# Editing a minibinder against a Neobacillus DJ-1/PfpI family protein

The target is a DJ-1/PfpI family protein from Neobacillus.

Target sequence: MKKALLLTYDTFADFEVMILLTCIDSKYQINSFTVENEIRPIQSCAGFQVIPHLTIDQVNPEDFDVLIIPGGNPAPILDNAELKKIVQHFYSEKKQIAAICGGPAILGAAGILEEVKYTASLDTDDPLYSHVLVPKNQLKEHLVIDKNVITSTGSNYLNFAEAVLRNTGVFTDDLKDPLAYFRVPSMG

Starting binder: GAEDLSQDERVRVFYAIEDRLEERAKAEAGGRELSYMEKEVVKSAALDIYKSAMENDDYEKYLQ

The two are predicted to dock like this:
């Protein structure tokens, strides 16, 4: 069975990734990790206590096929050298990377955003993130797919999930609107 | 001017602005801790003030 790696960190936006995780679980074993060397509860933006599966020392990136990076406030973890190496491994091995909302800053810290077009819910003039962002490559789009990298604004989380699920083979191309259940149009 | 500030100095200015706005917001909320979304509103407002301070060379007070 293929494996998916989910980053967790204090403030991570659980709501941005839960539909994606629920669907990808059909074909991928999910392991979450913390950037810390000890397991402790990580508080999500919704206030849940999430217990990661792995410390960063326990992650062997070669075992995983998909890296999922939720939004939140990643500024405190941008300088983590092991996290940068994990991101760089997925990029160089052409394995699926998916980052949403503030999560693309982590790709920027790893040097990836110099090489791809991307989007984010981040202002390139924000002093917390400007040093890792690449304005010429940041598009004013809700979803950007370039090479093995999918990026999205946070509010676009359903389309982000669909794009990742299609690119990872969970959804086949013949499915017209596989997440229609979650897109509740007007009932008039 | 502002182009001569290091990244660390820019971050210090931003956090000084954010801290002042967060304290004001906490006082208006009766002293309680702010929710995630309330903190995001404070961060957005702090970024606007930060950009104005950088554009107008009005940042020195935040570095002290």

All structures and effects on binding described here are computed predictions, not laboratory measurements.

## Helix 1 and the target's Pro127 to His131 stretch

The first variant makes the edit p.Tyr15Phe in binder helix 1, where the tyrosine rests against target Leu128. It is predicted to be tolerated, with no real change, so the starting design remains the reference, the best so far. Phenylalanine keeps that contact, suggesting the hydroxyl is dispensable, and binder Val11 now reaches target Pro127.

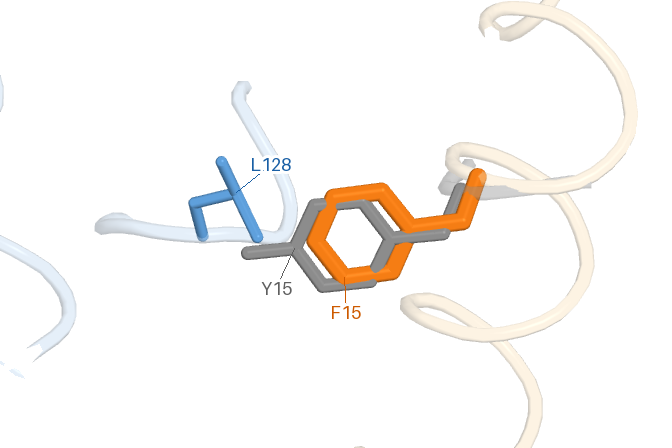
The p.Tyr15Phe edit, with the old side chain gray, the new one orange and target Leu128 blue. Only one of the repeated predictions is pictured each time, with dashes for its possible hydrogen bonds; the text follows the consensus of the predictions, so the two can differ.

In p.Gln7Leu + p.Tyr15Leu, the same tyrosine changes along with Gln7, which lies against target His131 and hydrogen-bonds to it and to the Pro127 backbone. The pair is predicted to be advantageous and becomes the reference. Leu7 meets His131 without those hydrogen bonds, Leu15 only grazes target Leu128, and binder Val11 gains contact with Pro127. A nonpolar contact may suit His131 because it spares a polar amide from shedding water, though neither edit is tested alone.

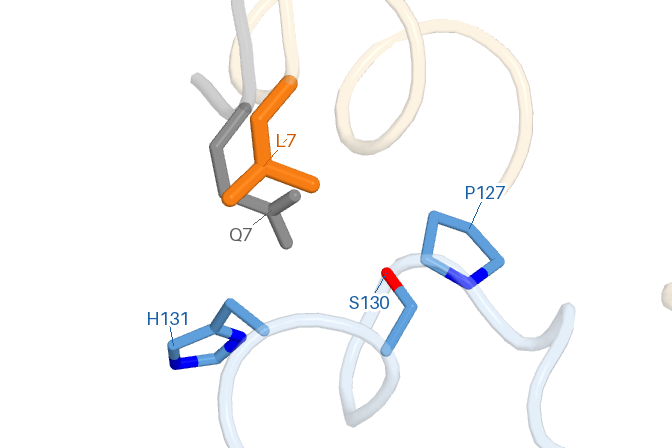
The p.Gln7Leu edit beside target Pro127, Ser130 and His131.

## Contacts across both helices

On helix 2, p.Tyr36Asp + p.Leu47Trp replaces a ring lying on target Cys45 and a leucine nestled against target Asp123 and Asp126. This is predicted to be severely damaging. No reliable binding pose emerges, so any reason is a guess: aspartate may cover Cys45 poorly, or tryptophan may be too large.

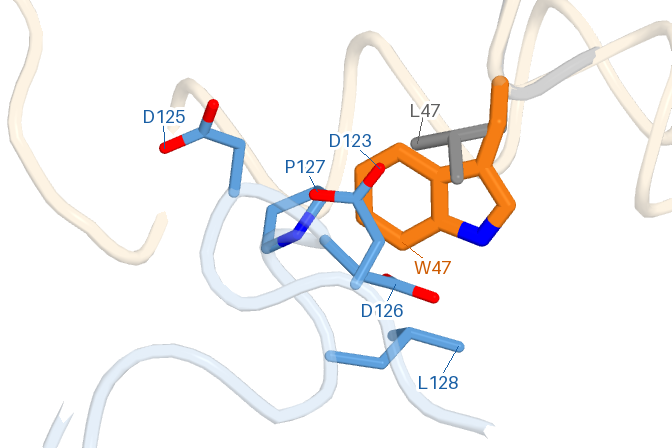
The p.Leu47Trp edit laid onto the reference pose, near target Asp123, Asp126 and Pro127.

With p.Val11Arg + p.Lys43Ala + p.Leu47Tyr, the leucine by the aspartates changes again. Val11 touches target Pro127 and Leu128, while Lys43 by now only brushes target Asn73. The combination is predicted to be strongly damaging, and the binder cannot be placed with confidence. A charge on the nonpolar patch or extra bulk at position 47 could be responsible.

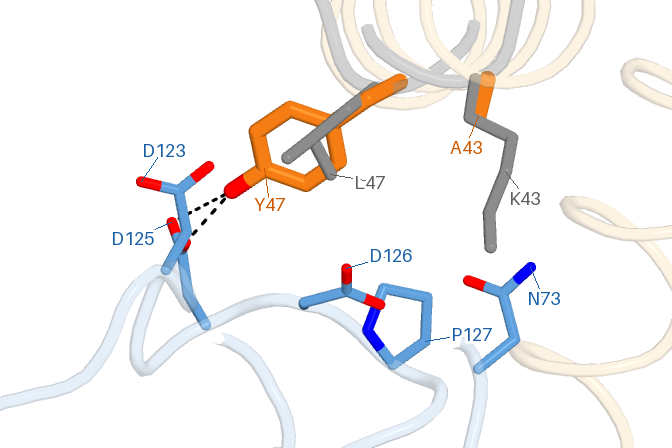
The p.Leu47Tyr and p.Lys43Ala edits near target Asn73, Asp123 and Asp126.

Next, p.Leu7Ile + p.Leu15Gly + p.Leu47Val alters leucines that respectively meet target His131, skim Leu128 and lean on Asp123 and Asp126. The predicted effect is very damaging, leaving the pose uncertain. Glycine and beta-branched residues favor helices less than leucine does, so the binder's own structure may suffer.

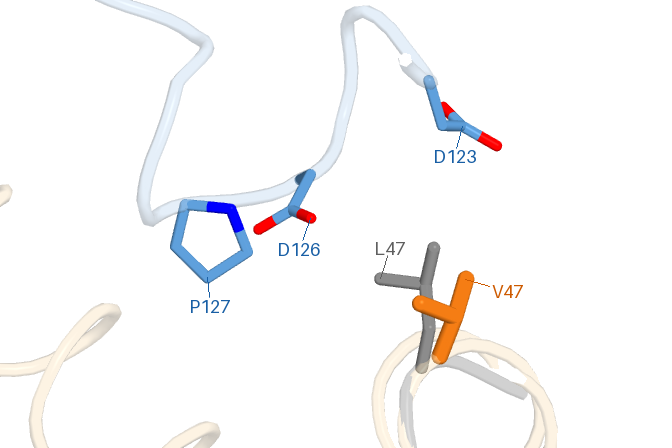
The p.Leu47Val edit laid onto the reference pose, with target Asp123, Asp126 and Pro127.

The edit p.Arg12Lys changes a helix 1 residue with no persistent target contact. It is predicted to be tolerated, and the reference stands. Lysine makes no lasting contact either and preserves the charge, which probably explains the neutral result.

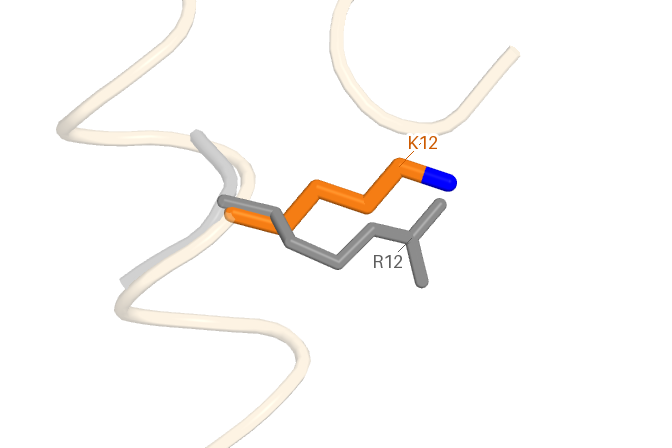
The p.Arg12Lys edit, with no target residue near enough to draw.

In p.Arg10Ile + p.Leu47Ile, the outgoing arginine just reaches target Pro127, and the leucine sits against target Asp123 and Asp126. Together the edits are predicted to be severely damaging. No dependable pose remains. Isoleucine matches leucine in size, so branching may matter at position 47, but losing Arg10 could also explain the result.

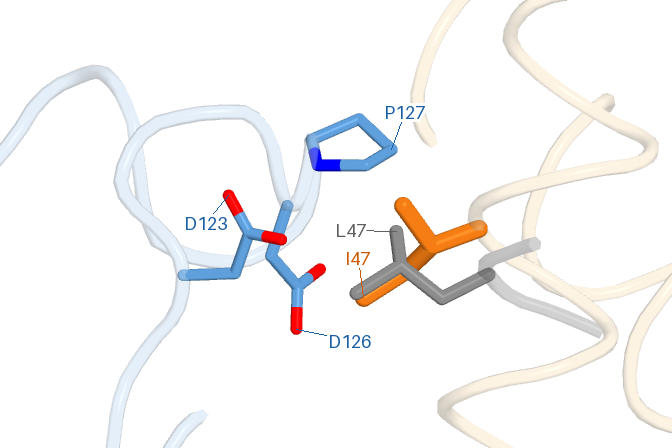
The p.Leu47Ile edit beside target Asp123, Asp126 and Pro127.

The variant p.Leu7Ile + p.Val11Phe + p.Tyr36Ile changes the residues facing target His131, the Pro127 and Leu128 pair, and Cys45. It is predicted to be highly damaging, with no convincing placement of the binder. Phenylalanine may crowd the valine's site, or isoleucine may lack the tyrosine's reach.

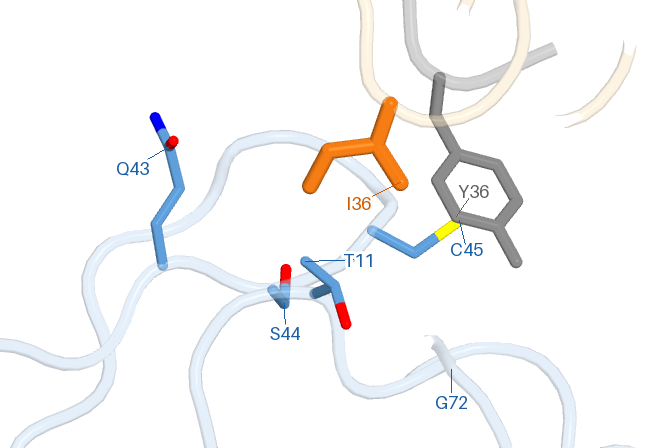
The p.Tyr36Ile edit near target Thr11, Cys45 and Gly72.

## The target's Asp123 to Leu128 loop and its surroundings

On helix 2, p.Lys43His replaces the lysine that glances off target Asn73. This single edit is predicted to be advantageous and joins the reference. His43 hydrogen-bonds to target Asp126, plausibly because its compact ring presents a donor to the carboxylate more steadily than a flexible lysine can.

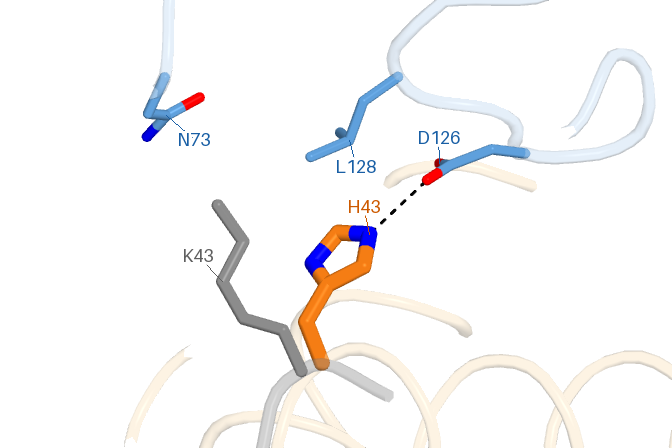
The p.Lys43His edit with target Asn73, Asp126 and Leu128.

Two turns along, p.Tyr50Ile removes a ring resting on target Pro127. The change is predicted to be strongly damaging. Isoleucine scarcely reaches the proline, and binder Leu47 loses target Asp123. A hydrogen bond from binder Glu40 to target Asn73 and a contact from binder His43 to target Leu128 appear but do not compensate. Aromatic faces pair well with proline rings, and that pairing is probably what is missed.

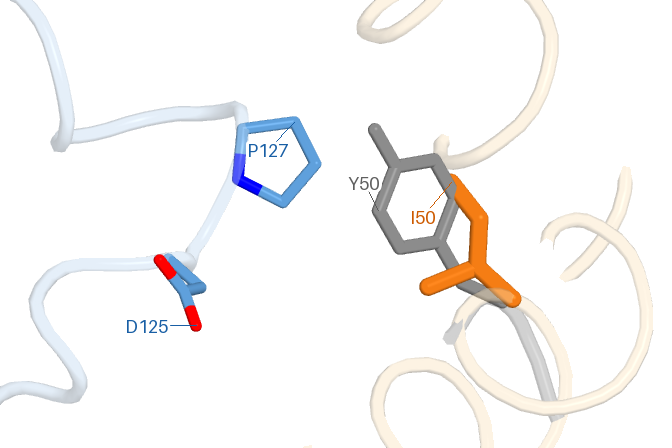
The p.Tyr50Ile edit beside target Asp125 and Pro127.

In helix 3, p.Lys61Pro replaces a lysine that has no stable contact with the target. It is predicted to be tolerated, without gain, and is not kept. The proline also stays off the interface, and so near the chain's end it presumably has little helix to disrupt.

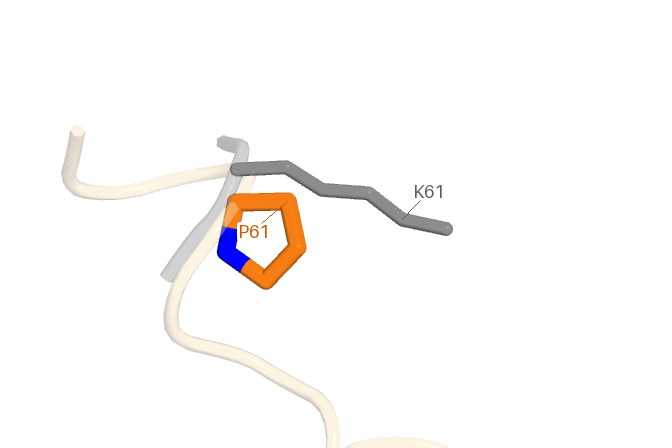
The p.Lys61Pro edit, with no target residue close enough to show.

The pair p.Leu7Phe + p.His43Tyr enlarges the leucine on target His131 and the histidine bonded to target Asp126. It is predicted to be severely damaging. Yet Phe7 still meets His131, and Tyr43 keeps the hydrogen bond while pressing against target Asp126 and Leu128. The contacts do not explain the loss.

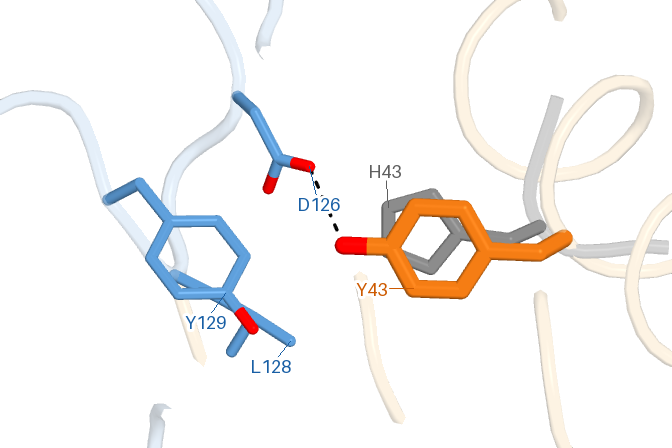
The p.His43Tyr edit with target Asp126, Leu128 and Tyr129.

## Around target Leu128 and Asn73

With p.Leu15Tyr + p.Arg20Gln, tyrosine returns where leucine hardly reaches target Leu128, and a helix 1 arginine without a regular target partner changes too. The variant is predicted to be tolerated, leaving the reference as it is. Tyr15 regains the fuller Leu128 contact, which seems to add little in this setting.

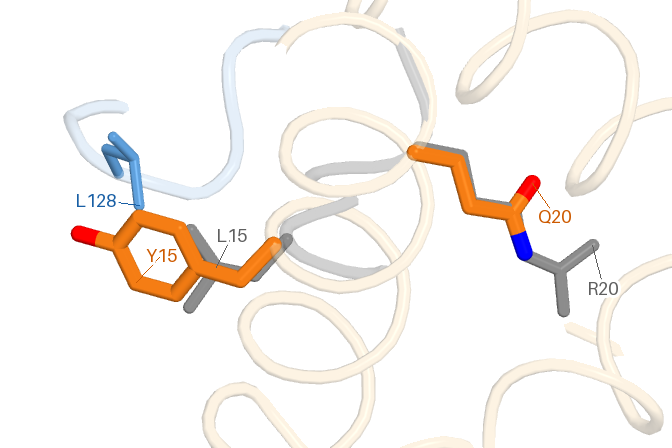
The p.Leu15Tyr and p.Arg20Gln edits with target Leu128.

In p.Leu15Tyr + p.Glu18Tyr + p.Glu40Gln, the same reversion by target Leu128 accompanies edits to two glutamates, neither in steady contact with the target. The set is predicted to be advantageous, and all three edits enter the reference. Binder Tyr15 and His43 now lie against Leu128, Gln40 hydrogen-bonds to target Asn73, and Tyr18 finds no lasting partner. The amide pairing may help, as may shedding negative charge opposite an acidic loop, but the contributions cannot be separated.

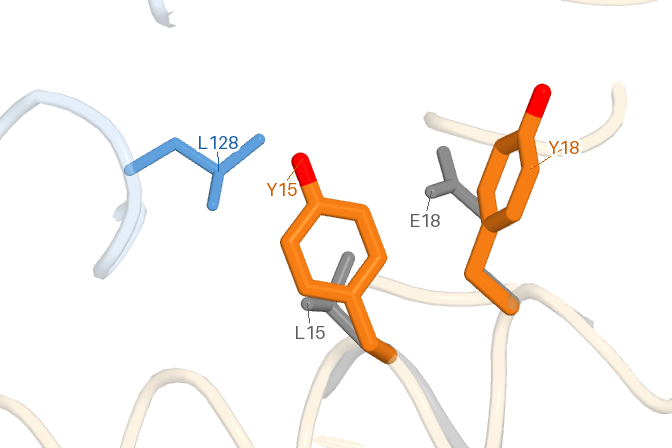
The p.Leu15Tyr and p.Glu18Tyr edits with target Leu128.

## The target's aspartates and the Cys45 patch

The variant p.Val11Leu + p.Lys51Glu changes the valine on target Pro127 and Leu128 and a helix 2 lysine salt-bridged to target Asp123. Its predicted effect is very damaging. Leu11 keeps the valine's contacts, but Glu51 sits close to target Asp123 and Asp125, and binder His43 loses Leu128. Trading attraction for repulsion is a likely cause, although the larger leucine may contribute.

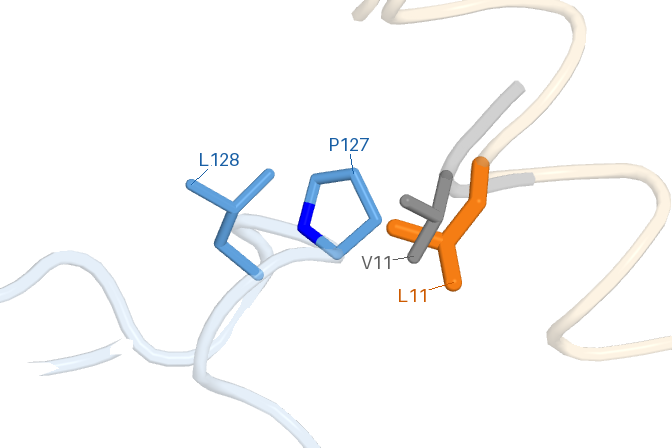
The p.Val11Leu edit beside target Pro127 and Leu128.

Along helix 2, p.Tyr36Lys + p.Gln40Arg + p.Lys51Met replaces the ring now covering target Thr11, Cys45 and Gly72, the hydrogen-bond partner of target Asn73, and the salt-bridge partner of target Asp123. This is predicted to be severely damaging, and no trustworthy pose results. Disturbing so much of one helix face may leave too little to position it.

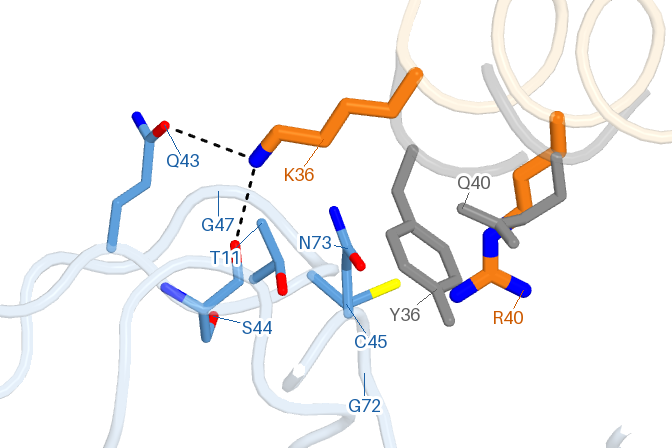
The p.Tyr36Lys and p.Gln40Arg edits near target Thr11, Cys45, Gly72 and Asn73.

In p.Leu7Gln + p.Leu47Ser, polar residues replace the leucines at target His131 and at target Asp123 and Asp126. The pair is predicted to be highly damaging. Gln7 touches His131 and recovers its hydrogen bond to the target Pro127 backbone, but Ser47 holds no contact and binder Val11 loses Pro127. Serine is probably too short to fill the leucine's place, though the reversion may also cost something.

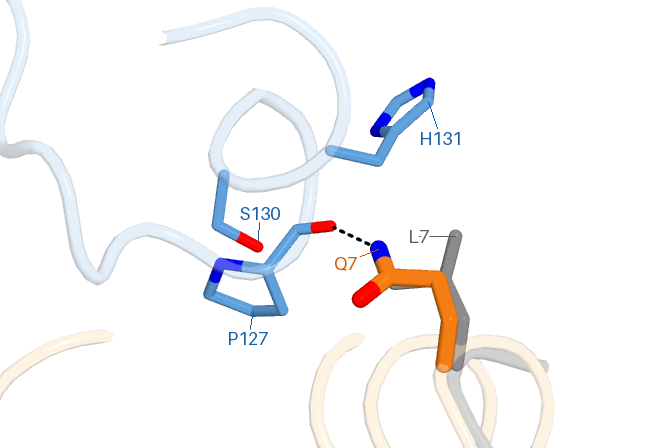
The p.Leu7Gln edit beside target Pro127, Ser130 and His131.

The variant p.Phe14Leu + p.Tyr36Ser + p.Leu47His alters the helix 1 ring on target Pro127 and Leu128, the tyrosine over the target's Cys45 patch, and the leucine by its aspartates. It is predicted to be strongly damaging. The binder's position becomes uncertain, perhaps because two broad aromatic surfaces vanish as position 47 changes shape.

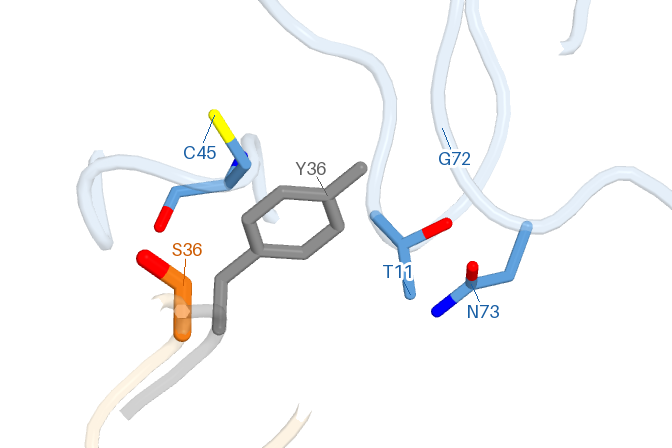
The p.Tyr36Ser edit laid onto the reference pose, with target Thr11, Cys45, Gly72 and Asn73.

## The interface as a whole

The best design carries p.Gln7Leu + p.Glu18Tyr + p.Glu40Gln + p.Lys43His, with Tyr15 restored. It is predicted to be far better than the start, and its interface is modelled with confidence.

Final binder: GAEDLSLDERVRVFYAIYDRLEERAKAEAGGRELSYMEKQVVHSAALDIYKSAMENDDYEKYLQ

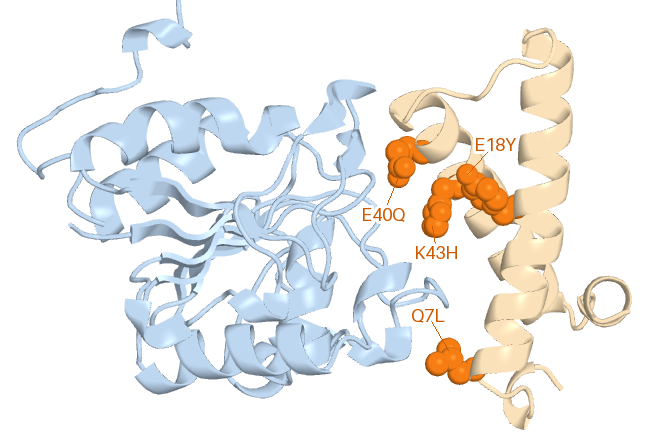
The final complex, with the target pale blue, the binder pale orange and side chains that differ from the start as orange spheres.

The predictions favor a binder that surrounds target Pro127 and Leu128 with nonpolar surface, supplied by a compact Val11 and aromatic Phe14 and Tyr50. Of these, only the ring at position 50 is tested alone. Position 15 is more forgiving, and leucine at position 7 appears to suit target His131.

Along helix 2, they favor histidine at 43 to hydrogen-bond with target Asp126. Less directly, they support tyrosine at 36 over the target's Cys45 patch, glutamine at 40 for target Asn73, leucine at 47 against target Asp123 and Asp126, and a positive charge at 51 for Asp123.

They argue against an acid facing those aspartates, against removing the rings at 36 and 50, and against assuming that larger side chains with more contacts will help. Leu47 is best left alone: every variant that replaces it is predicted to be much worse, although each carries other edits too.